Designing a minibinder against a peptidase A2 domain-containing protein

The starting design is a helical minibinder of 69 residues that rests its second and third helices against a peptidase A2 domain-containing protein from Trichonephila inaurata madagascariensis. The target sequence may be just one domain of that protein. Every structure and binding change described here is computed, and none is measured.

Target: MAFLLSKKKKDLIELAEELGLIVEAGFTKPKLKDLIVKSPNYVEEDVKVMFDSIVKDRISTEEKAEKLRREEREYKLEKLRKQAEKNTNTMNNSENVQTPKLIHETFHV

Starting design: SIEREAERLYREAKRLEGKSERLRRLFRMLIRFYQIYLEEGPKAEKGFRRIMRSIEETIAELEAEEANN

Predicted complex (target, then binder):
């Protein structure tokens, strides 16, 4: 079907695997589409519902990863800003006072 | 077992199926994807479990809406 031609290859791979089909390395998007449409249990509206769910999950995961990367950048920049401020304002750089950390962080279960 | 999980979802969702066309459709898909699982083997388990998760999410959304009303 036409909706399978415009989709990302990894979404098509996931869909095929969830339908119980065997996917081999090197399959192209046209081959994956052909495999899915020729599946003996293919019902277009059911497959579309499942595919929409796969795409939604991927987008949600990518948004969470992007948010985490943005937070890492902000943390790194703030750390650099503090280093620059320290170099400008403090003559004595022997100050290595560490804030006590909460030692009780996540333990193995 | 996956069969017991599906049966539990069936009973829980039955009370709500009149309230959501999406839940009715997912219910019919649950039966169909279980048949795919039986025919294609363990590789089709992911698809069957995806439908079960969609049912759980739809139930949670319906219950949250009732709690907010």
């Amino acid at each position: 079907m036409a909706f399978l031609l415009s989709k990302k290859k990894k979404d098509l791979i996931e869909l095929a695997e969830e339908l119980g089909l065997i996917v081999e390395a090197g399959f192209t998007k046209p081959k994956l589409k052909d495999l899915i449409v020729k599946s003996p249990n293919y019902v277009e509206e059911d497959v579309k519902v499942m595919f929409d769910s796969i795409v939604k999950d991927r987008i949600s995961t990518e948004e969470k990863a992007e948010k985490l990367r943005r937070e890492e950048r902000e943390y790194k920049l703030e750390k650099l800003r503090k280093q620059a401020e320290k170099n400008t304002n403090t003559m004595n750089n022997s100050e290595n006072v560490q804030t006590p950390k909460l030692i009780h962080e996540t333990f193995h279960v | 077992s996956i069969e017991r999980e599906a049966e539990r979802l069936y009973r829980e969702a039955k009370r709500l199926e009149g309230k959501s066309e999406r839940l009715r459709r997912l219910f019919r898909m649950l039966i169909r994807f279980y048949q795919i699982y039986l025919e294609e083997g363990p590789k089709a388990e992911k698809g069957f479990r995806r439908i079960m998760r969609s049912i759980e999410e739809t139930i949670a959304e319906l219950e949250a809406e009732e709690a907010n009303n």

On binder helix 2, Arg25, Met29, Phe33 and Ile36 cover a surface formed by the target's Leu19, Asn41, Asp46, Val49 and Met50, while Arg32 makes a salt bridge to Asp46. On helix 3, Lys46 pairs with target Glu14 and Glu17, Arg50 with Glu18 and Asp57, and Arg53 with Asp57. Binder Ile51 lies against target Met50. All edits are to the binder, and each design is compared with the working design, the best so far.

1. What happens with Glu39→Asp and Lys46→Met? Prediction: The design ranks worse. Glu39, on helix 2, has no lasting contact with the target, whereas Lys46 bridges to target Glu14 and Glu17 and leans on Glu18. Methionine has similar length but no charge, and the edited binder cannot be placed reliably. The missing charge is the likelier cause, though the edits are not separated.

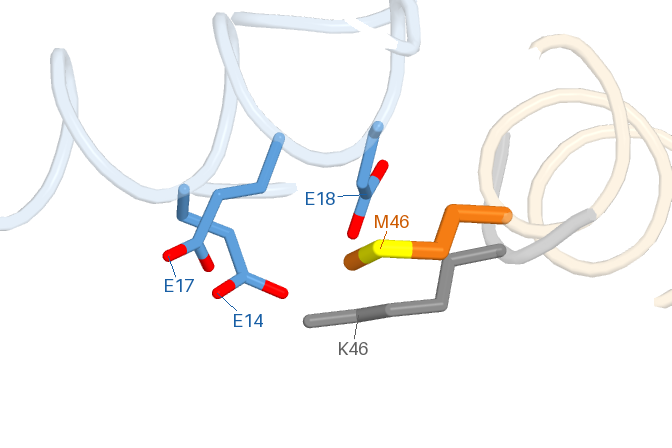
Lys46→Met laid onto the earlier pose, with the old side chain gray, the new one orange, and target Glu14, Glu17 and Glu18 blue. Only one of the repeated predictions is pictured each time, with dashes for its possible hydrogen bonds; the text goes by what most predictions agree on, which may be fewer bonds.

2. How does Lys46→His fare on its own? Prediction: It is expected to be a weaker binder. Histidine is shorter than lysine and mostly uncharged at neutral pH, so it is probably a poor partner for the target's glutamates. The binder's position is again uncertain.

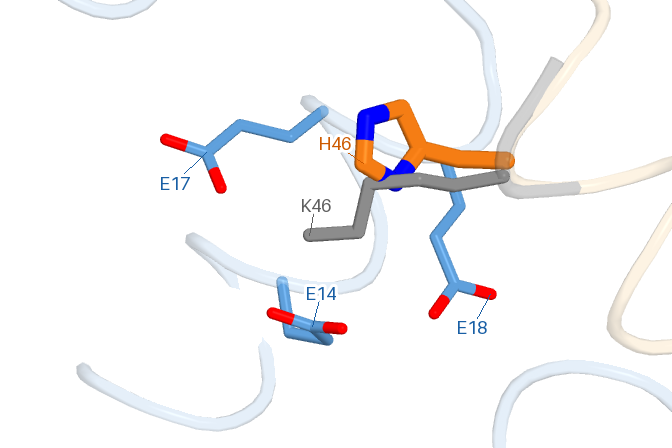
Lys46→His laid onto the earlier pose, beside target Glu14, Glu17 and Glu18.

3. What is the effect of Glu40→Gln with Phe48→Leu? Prediction: Predicted binding is stronger. Position 40, on helix 2, only grazes target Gly20 with either side chain, and position 48, on helix 3, makes no steady contact before or after. Elsewhere, binder Arg25 gains a salt bridge to target Glu45. Shedding a negative charge near an acidic surface may help, but the local contacts do not explain the gain. Both edits enter the working design.

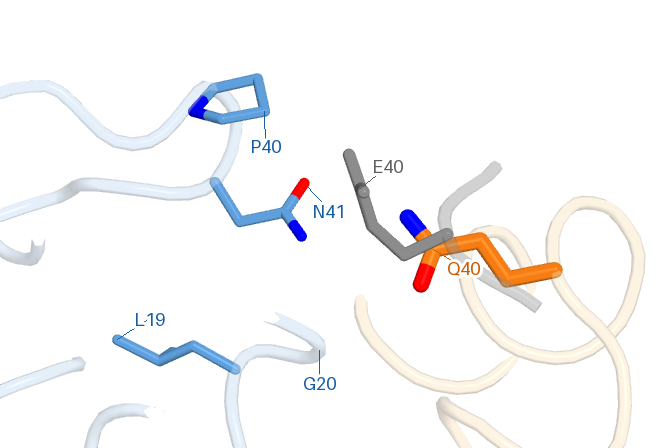
Glu40→Gln near target Leu19, Gly20, Pro40 and Asn41.

4. What does Lys46→Pro do? Prediction: The edit is disfavored by the calculation. The salt bridges to target Glu14 and Glu17 disappear, proline merely brushes Glu18, and the binder shifts. Besides lacking a charge, proline has no backbone amide hydrogen and may disturb helix 3.

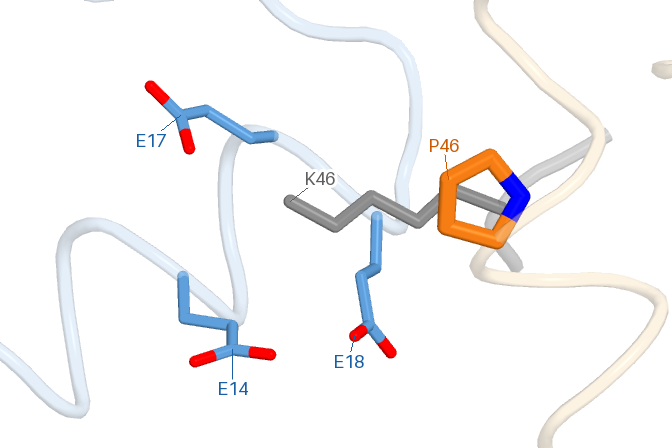
Lys46→Pro with target Glu14, Glu17 and Glu18.

5. What follows from Met29→Glu and Ile51→Ala? Prediction: This design ranks far worse. In the working design, Met29 lies across target Asp46, Val49 and Met50, and Ile51 also meets Met50. Glutamate brings a negative charge to a partly hydrophobic site beside an aspartate, while alanine removes nonpolar bulk. Either could explain why no dependable binding arrangement emerges.

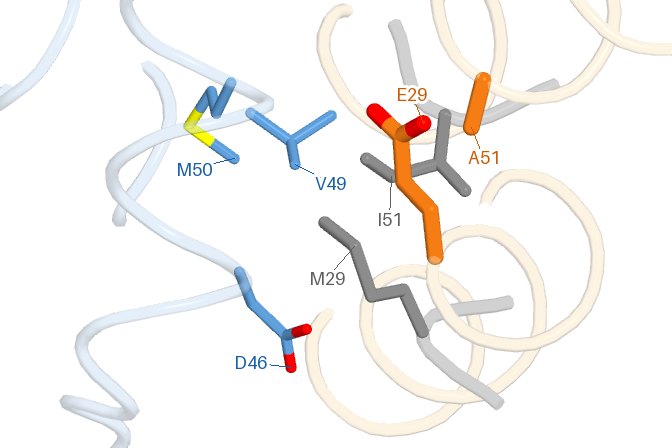
Met29→Glu and Ile51→Ala with target Asp46, Val49 and Met50.

6. How do Phe33→Leu and Arg50→Gln affect the design? Prediction: They are predicted to impair binding greatly. Phe33 covers target Leu19 and Met50. Arg50 bridges to target Glu18 and Asp57, hydrogen-bonds to the side chain and backbone of Ser53, and rests against Ile54. Leucine offers less surface than the ring, and glutamine cannot form salt bridges. The modelled complex becomes unreliable, and each edit's share is unknown.

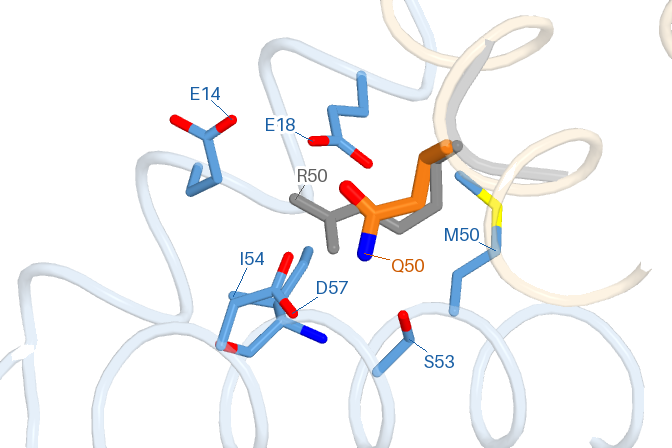
Arg50→Gln laid onto the earlier pose, among target Glu14, Glu18, Met50, Ser53, Ile54 and Asp57.

7. What comes of Arg32→Asn with Ile36→Arg? Prediction: Predicted binding is much weaker. Arg32 pairs with target Asp46, lies against Val43 and hydrogen-bonds to the backbone of Asn41, a loop residue that Ile36 also contacts. Asparagine is probably too short to span these partners. A bulky arginine one turn along the helix does not appear to compensate, and the binder finds no well-defined position.

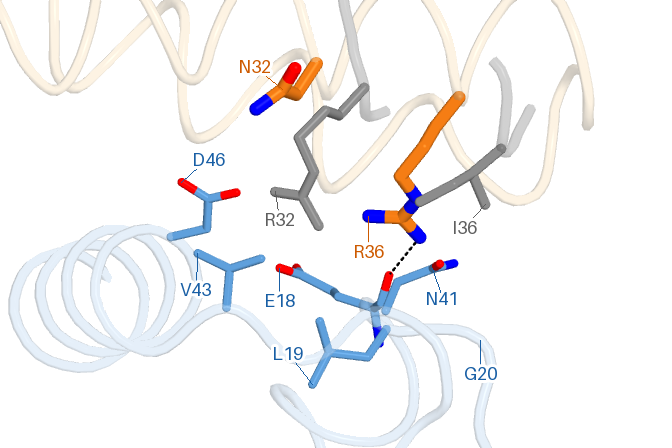
Arg32→Asn and Ile36→Arg near target Glu18, Leu19, Gly20, Asn41, Val43 and Asp46.

8. What about Arg22→Met? Prediction: The edit is favored by the calculation. This helix 2 position sits at the rim of the interface, making only glancing contact with target Val49 before and after. A nonpolar side chain may be a better neighbor for valine, but no new contact accounts for the improvement. Met22 joins the working design.

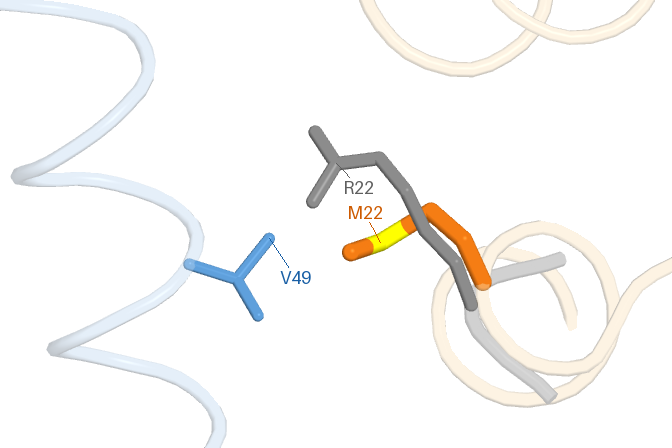
Arg22→Met beside target Val49.

9. How does the binder respond to Arg25→Asn and Arg32→Asn? Prediction: It is expected to be a weaker binder. Arg25 gives up its salt bridge to target Glu45, and Arg32 its hold on Asn41, Val43 and Asp46. Both asparagines only skim Asp46, with Asn25 also brushing Val49. Binder Arg28 takes up a salt bridge to Asp46, apparently too little to offset the losses.

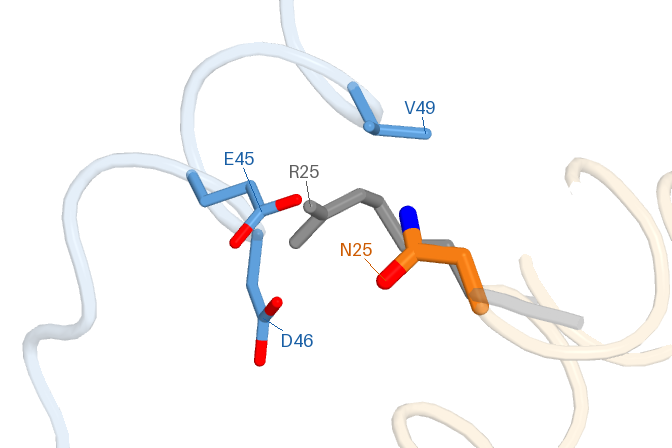
Arg25→Asn with target Glu45, Asp46 and Val49.

10. What is the result of Ser54→Thr? Prediction: The design ranks about the same. On helix 3, the binder's serine scarcely reaches target Ser53, while threonine hydrogen-bonds to it. Such a bond may add little because both hydroxyls can otherwise bond with water. The working design keeps Ser54.

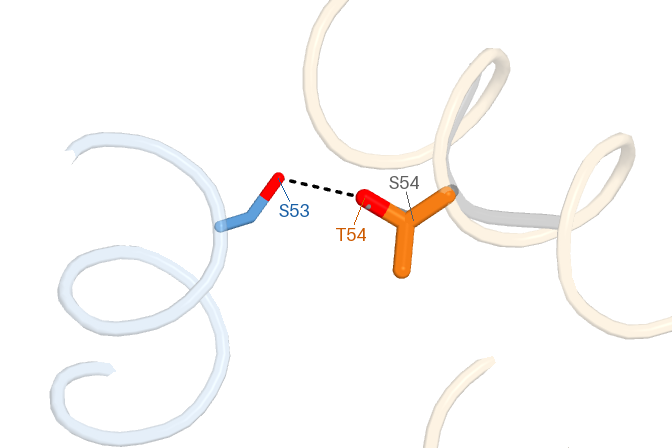
Ser54→Thr beside target Ser53.

11. What happens with Gly47→Leu? Prediction: It is strongly disfavored by the calculation. Gly47, on helix 3, comes close enough to target Glu18 for their backbones to hydrogen-bond. With leucine there, the binder has no trustworthy placement. The likely reason is crowding, since such a close approach leaves little room for a large side chain.

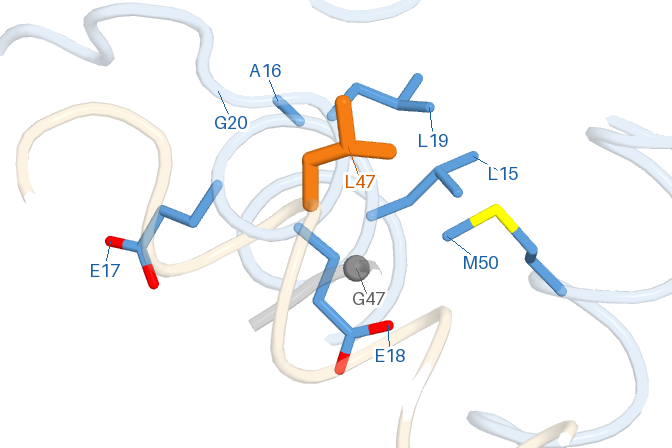
Gly47→Leu laid onto the earlier pose, near target Leu15 through Gly20 and Met50.

12. How do Leu26→Lys and Ile36→Val fare together? Prediction: The pair ranks far worse. On helix 2, Lys26 presses against target Val49 more than leucine does, but the shorter Val36 nearly loses touch with Asn41. Binder Arg32 also leaves target Val43, although Met29 gains contact with Met50. A looser fit along the target's loop, or a charge beside hydrophobic Val49, could be responsible.

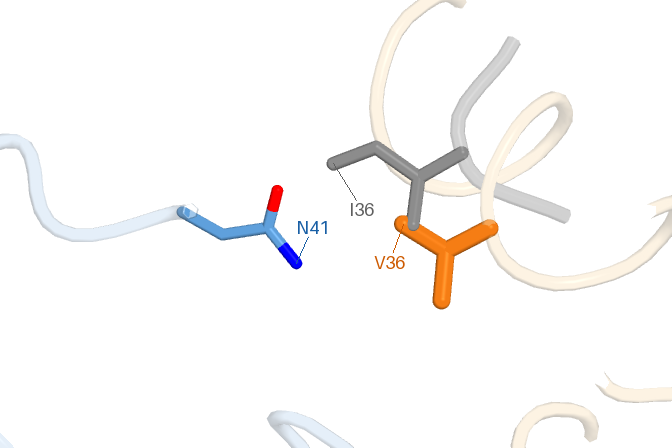
Ile36→Val beside target Asn41.

13. What do Lys43→Ser and Lys46→Arg bring? Prediction: Predicted binding is essentially unchanged. Position 43, on helix 3, stays in faint contact with target Glu17 and Gly20. Arg46 reproduces lysine's salt bridges to Glu14 and Glu17 and its contact with Glu18. Together with designs 1, 2 and 4, this suggests that position 46 needs a long, positive side chain. Neither edit is carried forward.

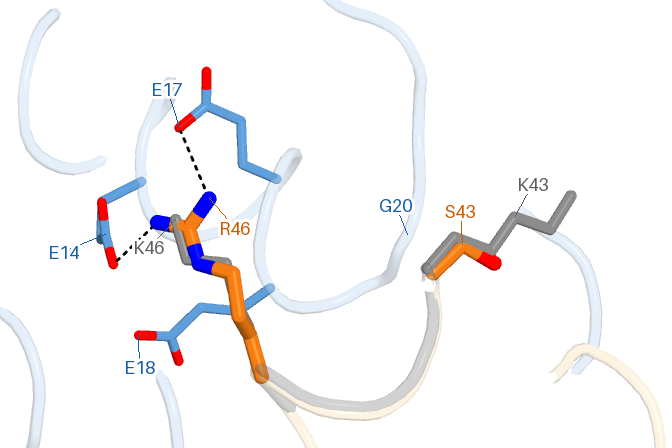
Lys46→Arg and Lys43→Ser with target Glu14, Glu17, Glu18 and Gly20.

14. What is the effect of Met29→Ile and Gln40→Thr? Prediction: The edits are predicted to impair binding. Isoleucine keeps methionine's contacts with target Asp46 and Val49, and position 40 trades a light touch on Asn41 for one on Gly20. On helix 3, Arg50 gains contact with target Met50, but Lys46 loses Glu17 and Gly47 loses its backbone bond to Glu18. The stiffer, branched isoleucine may seat the binder differently, though threonine could also contribute.

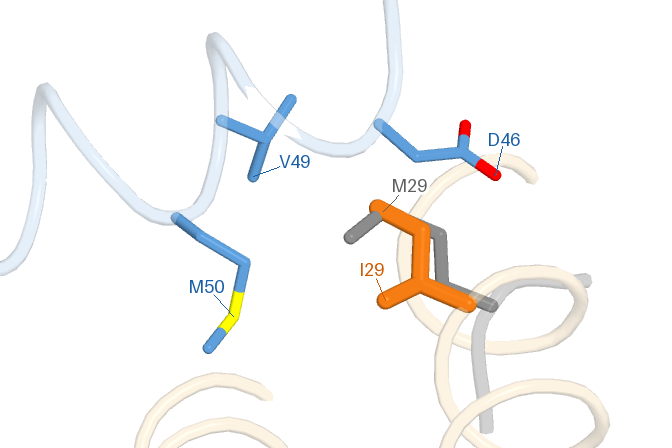
Met29→Ile with target Asp46, Val49 and Met50.

15. What follows from Leu26→Val and Met29→Asn? Prediction: It is expected to be a much weaker binder. Val26, like leucine, just grazes target Val49. Asn29 hydrogen-bonds to the backbone of target Asp46 but no longer covers Val49. Binder Arg25 reaches Val49 and Arg28 pairs with Glu45, yet binder Glu21 comes near that same negative charge. The links from Ile36 to Asn41, Lys46 to Glu17 and Gly47 to Glu18 are lost. A small polar residue seems a poor substitute at position 29, although this pair cannot establish that.

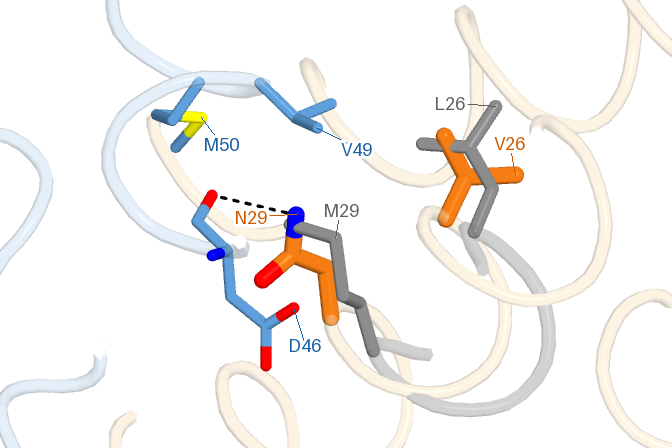
Met29→Asn and Leu26→Val with target Asp46, Val49 and Met50.

16. How does the design do with Arg25→Gln and Ser54→Leu? Prediction: It ranks better. Gln25 replaces the salt bridge to target Glu45 with hydrogen bonds to that residue's backbone and to Asp46, which the shorter asparagine of design 9 does not make. Leu54 settles against target Ser53, where serine hardly reaches. Binder Met29 gains contact with Met50, while Gly47 loses its backbone bond. Either edit may supply the gain, and both enter the working design.

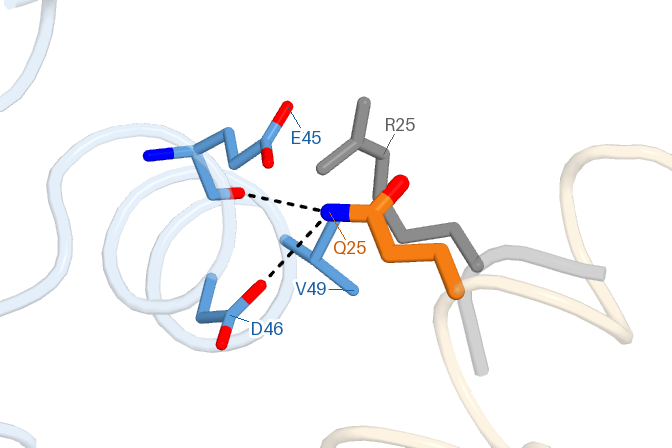
Arg25→Gln with target Glu45, Asp46 and Val49.

Design 16 is the best overall, carrying Arg22→Met, Arg25→Gln, Glu40→Gln, Phe48→Leu and Ser54→Leu. It ranks far better than the starting design, and its interface is predicted with confidence.

Final design: SIEREAERLYREAKRLEGKSEMLRQLFRMLIRFYQIYLEQGPKAEKGLRRIMRLIEETIAELEAEEANN

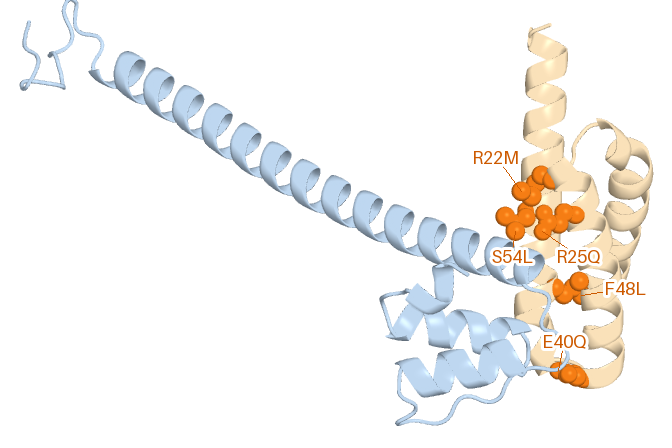
The whole final complex, with the target pale blue, the binder pale orange, and side chains that differ from the start as orange spheres.

Against this target, the predictions favor a nonpolar center flanked by long, positive side chains. The center is binder Met29 and Phe33 over target Leu19, Val49 and Met50, with Ile36 against Asn41. Around it, lysine or arginine at binder position 46 meets Glu14 and Glu17, Arg32 meets Asp46, and Arg50 spans Glu18 and Asp57. Arg53, never edited, also pairs with Asp57. At the edges, the calculations favor methionine at 22 and, as pairs, Gln25 with Leu54 and Gln40 with Leu48.

The predictions argue against uncharged residues at binder position 46 and a bulky one in place of Gly47. With less certainty, because the edits come in pairs, they also disfavor replacing Leu26, Met29 or Ile36, shrinking Phe33 or Ile51, and exchanging Arg32 or Arg50 for a neutral amide. A new hydrogen bond or salt bridge does not by itself ensure stronger predicted binding, and every favored design keeps the nonpolar center and its main charged anchors in place.